User: Which surface of bacterial peptide methionine sulfoxide reductase MsrA does this minibinder cover?

Target: MSRTDSTTLGGGCFWCLEAVFEMVPGVTGVKSGYTGGSVVNPSYNQVCGGSTGHAEVVQIDFDAGVVKFRELLEIFFVVHDPTTLNRQGNDVGTQYRSAIFHHTDGQRETALDLIRGLDKDGPWVDPIVTEVAPLEALLSGGRVS

Starting binder: SSREIFLEAAKRFQEFFRIFGHNGHDQNPTEDEMLKFLESLLKKLEDVDDDSPYFKVFRRLIEAFADFLRRRRNQ

Structure prediction before any mutation:
Amino acid sequence: MSRTDSTTLGGGCFWCLEAVFEMVPGVTGVKSGYTGGSVVNPSYNQVCGGSTGHAEVVQIDFDAGVVKFRELLEIFFVVHDPTTLNRQGNDVGTQYRSAIFHHTDGQRETALDLIRGLDKDGPWVDPIVTEVAPLEALLSGGRVS
Amino acid sequence: SSREIFLEAAKRFQEFFRIFGHNGHDQNPTEDEMLKFLESLLKKLEDVDDDSPYFKVFRRLIEAFADFLRRRRNQ
């Protein structure tokens, strides 16, 4: 019996995020994709070029009885730099931005609360710039399995 | 300094997983290579005298990932 839940996170190259979250106990699936942009039905090449406003993301399915959403966010904030607007390390562009695309109002509230805590208590000099927005549509990462 | 050691460890952790996820070919690290890397980070963090909540979460996460990989190897 599982209590399946899902969330969608962007923090740089989605292949990197996929690798991390696939190792987390309780995560039952990780799917790479794009979301949060203004261009409707963009081509794969348009999204990869960074011209659509979409973020590279992973959608994480998880057993809420094994791992909680807040714990996934704690991992998320450890594995990327949430203070660099529209970039992650050497990957520059709006597609590499830090973002949380929440699936529920509860996820939104948890994300905002965690960010407020990390702004006060985290190791960064600069403020967290992570976008917190509702998930509207997930565009496939261009590869299916 | 403790802060410098921590930030370097976090940077190496992020770069390791960037290489792993970005390169989907034969060059991906194995689970054993990932475990050795995580254990090397934990070793470096032993000398860090930093009680900040963020450092504690970071250390605990690396420990959890290493434990996860060890359990898979023993199954």

Expert: Its first and third helices cover a mostly hydrophobic patch, including the target's helical residues C16, A19, V20, M23, I75, V78 and V79 and loop residues H80, P123 and W124. Every structure and change in binding here is a prediction, not a measurement.

User: What do F20L and H22F do in the first round?

Expert: Binder F20 rests on target A19, while H22 grazes target C13 and C16. Computed binding goes down, so the starting design stays. The variant has no reliable pose to explain why.

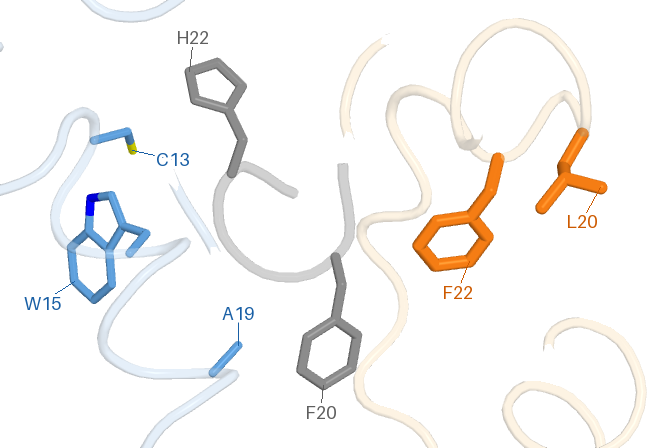
F20L and H22F on the earlier pose near target C13, W15 and A19, with old side chains gray, new ones orange and target residues blue. The close-ups each come from a single predicted structure, whose polar contacts are dashed; a bond that most other predictions lack is treated as absent in the text.

User: And F13L?

Expert: Binder F13 only brushes target V78 and V79. Predicted binding is about the same, and the substitution is not kept. Leucine's placement is uncertain.

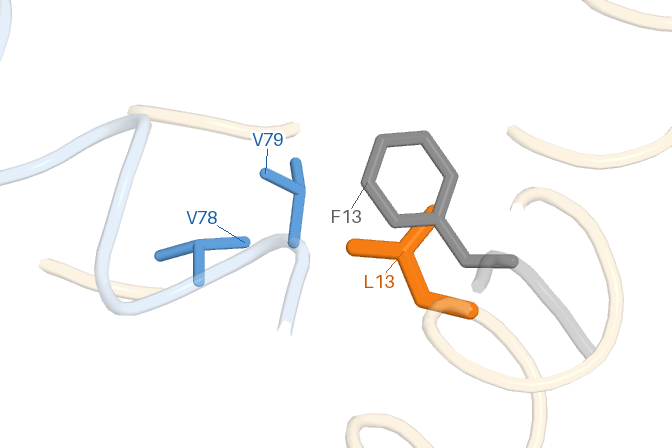
F13L beside target V78 and V79.

User: What about Q14N with Y54N?

Expert: Binder Q14 hydrogen-bonds to the target backbone at V78 and H80; Y54 does so at F77 and lies against target V78, P123 and W124. The pair is expected to hurt and is dropped. Shorter side chains may miss those contacts, though no dependable pose confirms it.

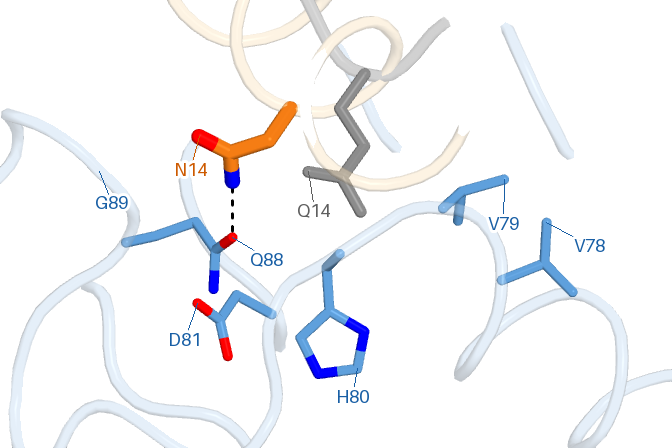
Q14N near target V78, V79 and H80.

User: How do G21D and F58Y fare?

Expert: Binder G21 scarcely reaches target W15 and C16, and F58 meets target V78. This is a poorer predicted binder than the start. Its pose is unresolved, but either polar group might suit these nonpolar neighbors badly.

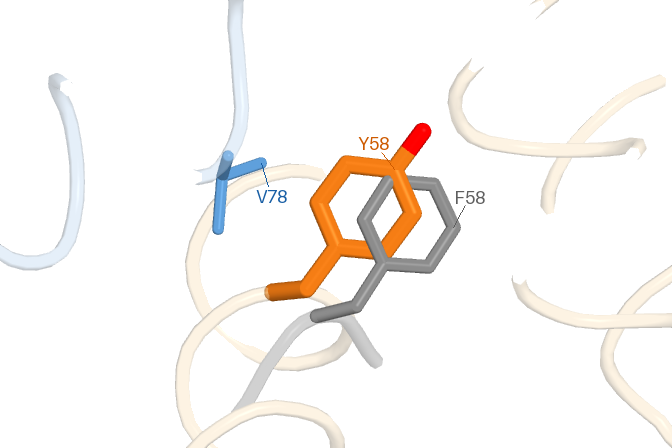
F58Y beside target V78.

User: What happens with L61V and F68L?

Expert: Binder L61 contacts target I75 and V78, and F68 contacts target M23. Computed binding goes up, making this the best design so far. The smaller residues keep those partners, and binder R60 gains a salt bridge to target E74. Less bulk may let the helix settle better, though neither substitution can be credited alone.

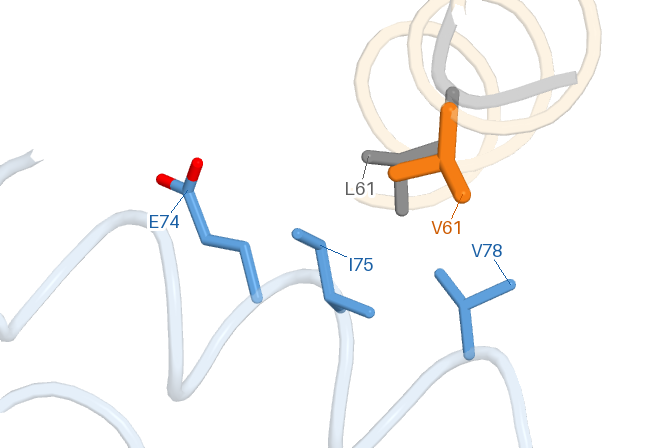
L61V near target E74, I75 and V78.

User: And adding F17L and Y54F?

Expert: Binder F17 sits against target V20 and M23, and Y54 against target V78, L118, P123 and W124. The result is a predicted gain, and both carry forward. L17 touches target V20 and V79, while F54 adds target F77, although the new salt bridge disappears. Hydrophobic fit may improve at either position.

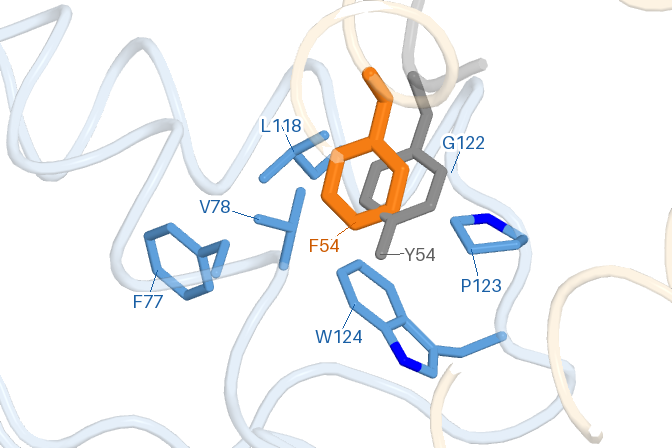
Y54F among target F77, V78, L118, P123 and W124.

User: What does F54L do there?

Expert: Binder F54 touches target F77, V78, L118, P123 and W124. The variant is predicted to bind more tightly and becomes the best design so far. Leucine retains target V78, P123 and W124, and binder Q14 gains a hydrogen bond to the target's H80 backbone. A smaller hydrophobic residue may seat the whole binder better.

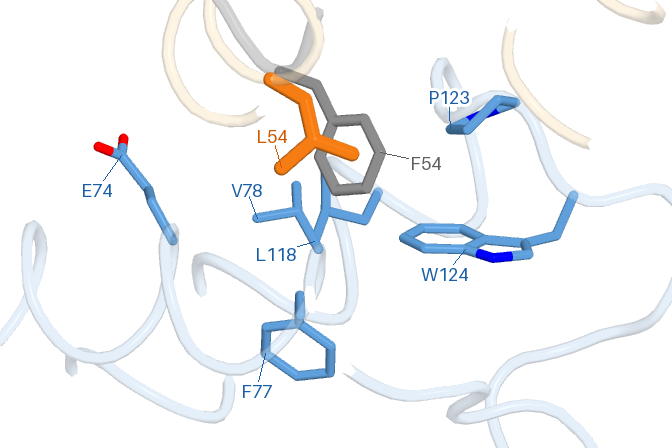
F54L among target F77, V78, L118, P123 and W124.

User: How about F6N with F20Y?

Expert: Binder F6 leans on target P123, and F20 on target A19. Computed binding goes down sharply, so neither stays. N6 has no lasting contact, Y20 hardly reaches A19, and binder H22 loses target W15. Lost nonpolar packing is a likely cause, with the blame unassigned.

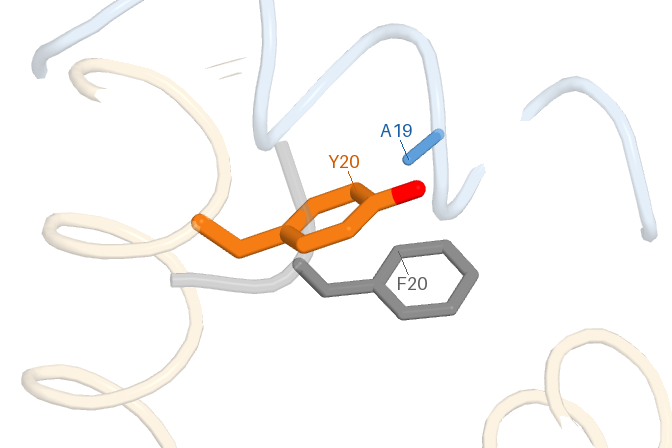
F20Y beside target A19.

User: And V57I?

Expert: Binder V57 lies against target E74 and I75. Predicted binding is essentially unchanged, and valine stays. Isoleucine meets the same partners, so its extra carbon seems to add little.

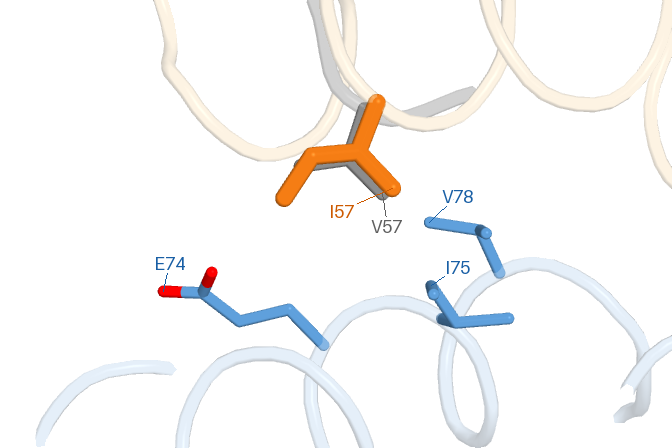
V57I near target E74, I75 and V78.

User: What comes of R3I?

Expert: Binder R3 touches target P123 and hydrogen-bonds to its backbone. This round is a predicted loss against the best design so far. Isoleucine preserves the packing but cannot donate that bond, which may explain the result.

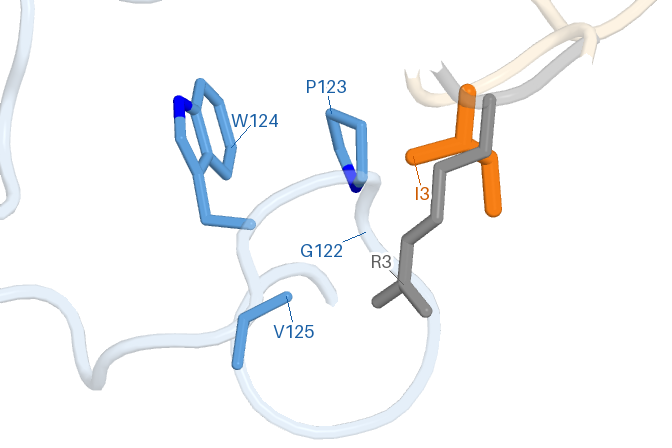
R3I near target G122, P123 and W124.

User: What about F65I?

Expert: Binder F65 spans target A19, V20 and M23. The variant is predicted to bind more weakly and is set aside. Isoleucine reaches only M23, suggesting that this patch needs the ring's breadth.

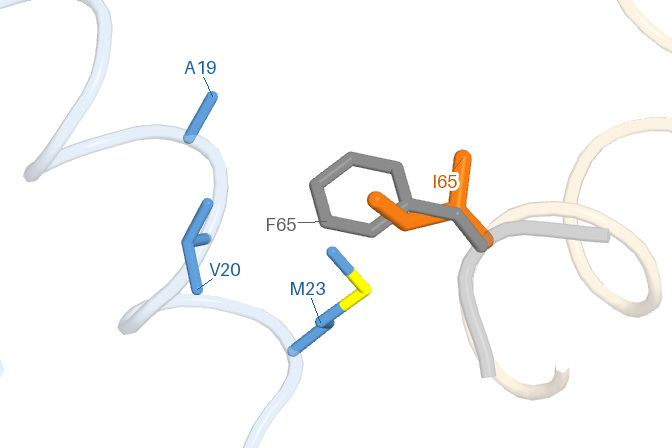
F65I facing target A19, V20 and M23.

User: And L17H together with R18Q?

Expert: Binder L17 contacts target V20 and V79, and R18 contacts target C16. The predicted loss is large, and both are discarded. H17 touches target C16 and V20 and bonds to the C16 backbone but loses V79; Q18 only skims the target. Binder F20 and H22 also lose packing. New hydrogen bonds apparently fail to offset the lost nonpolar contact.

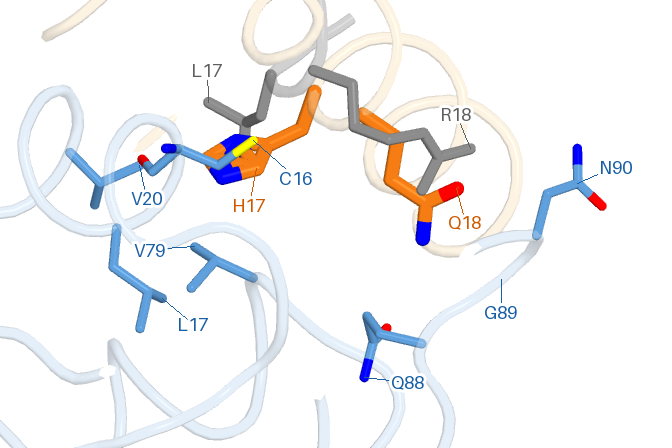
L17H and R18Q near target C16, V20, V79 and Q88.

User: What does L54Y do?

Expert: Binder L54 nestles against target V78, P123 and W124. Restoring tyrosine is expected to hurt, so leucine remains. Tyrosine adds target F77 and L118, plus a hydrogen bond to the F77 backbone, so the contacts do not explain this outcome.

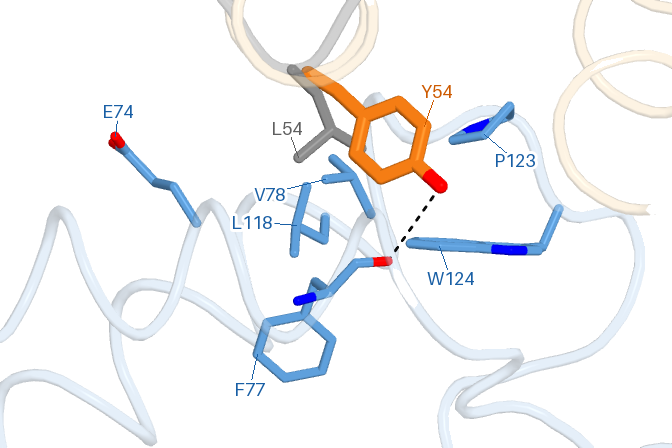
L54Y among target F77, V78, L118, P123 and W124.

User: How do L7V and R18F compare?

Expert: Binder L7 touches target P123 and W124, and R18 touches target C16. Computed binding stays about level with the best design so far, and neither is adopted. V7 loses W124, F18 keeps C16, and binder R3 loses its hydrogen bond. The effects may be small or may cancel.

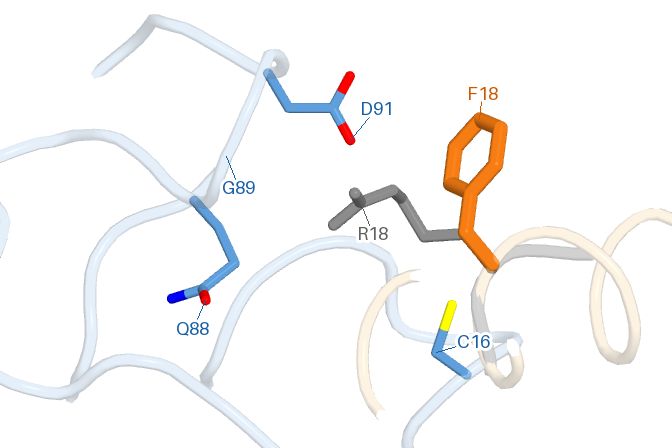
R18F near target C16, Q88, G89 and D91.

User: And L54G?

Expert: Binder L54 again starts against target V78, P123 and W124. Glycine makes a far poorer predicted binder and is not kept. The pose shifts, with G54 forming a backbone hydrogen bond to target D121. Removing the side chain probably costs a hydrophobic anchor and may loosen the helix.

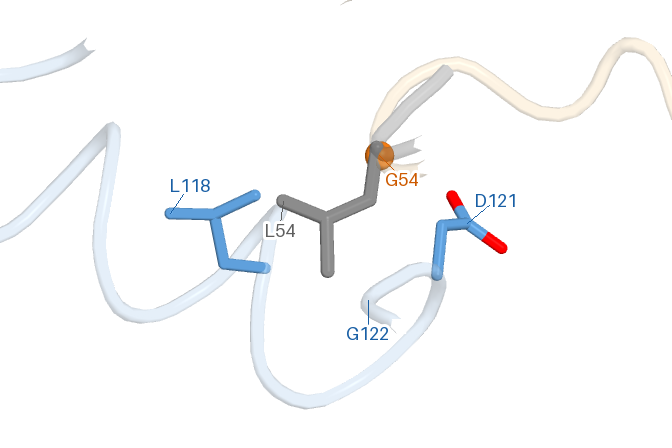
L54G near target L118, D121 and G122, with the old binder laid onto the new pose.

User: What happens with G21V?

Expert: Binder G21 makes only glancing contact with target W15. Valine is expected to help and is kept. It presses against target W15 and C16, plausibly filling empty space, although binder L17, F20 and H22 each give up some contact.

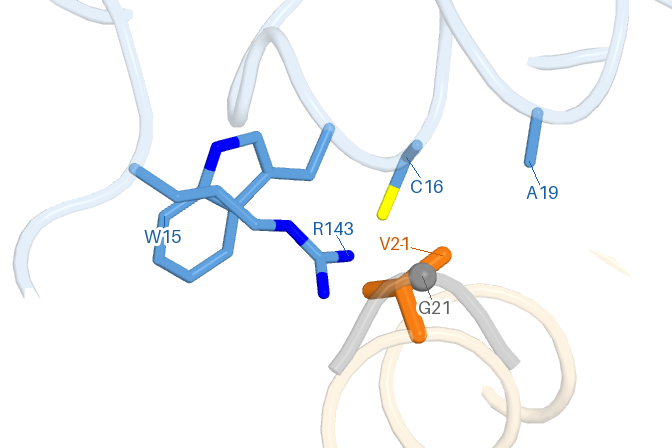
G21V near target W15, C16 and A19.

User: Which design is best overall?

Expert: The one combining F17L, G21V, Y54L, L61V and F68L is a far better predicted binder than the start, with a confidently modelled interface.

Its sequence: SSREIFLEAAKRFQEFLRIFVHNGHDQNPTEDEMLKFLESLLKKLEDVDDDSPLFKVFRRVIEAFADLLRRRRNQ

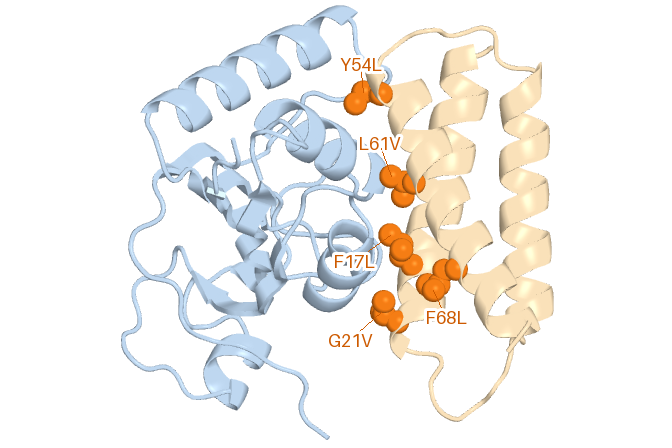
The final complex, with the target pale blue, the binder pale orange and side chains that differ from the start as orange spheres.

User: What does this target want from a binder?

Expert: The predictions favor hydrophobic side chains sized to each site. Single substitutions give the clearest evidence: leucine at binder position 54 against target V78, P123 and W124, valine at 21 against target W15 and C16, and phenylalanine at 65 across target A19, V20 and M23. Compact binder residues L17, V61 and L68 are favored too, though only as parts of pairs.

Around that core, binder F6 and L7 cover target P123. Binder Q14 bonds to the target's H80 backbone, and R18 forms a salt bridge with target D91, though arginine seems replaceable in an earlier round. At binder position 3, arginine is preferred to isoleucine.

The predictions argue against aromatic rings or glycine at binder position 54, isoleucine at 65 and, less certainly, polar replacements for residues facing the hydrophobic patch.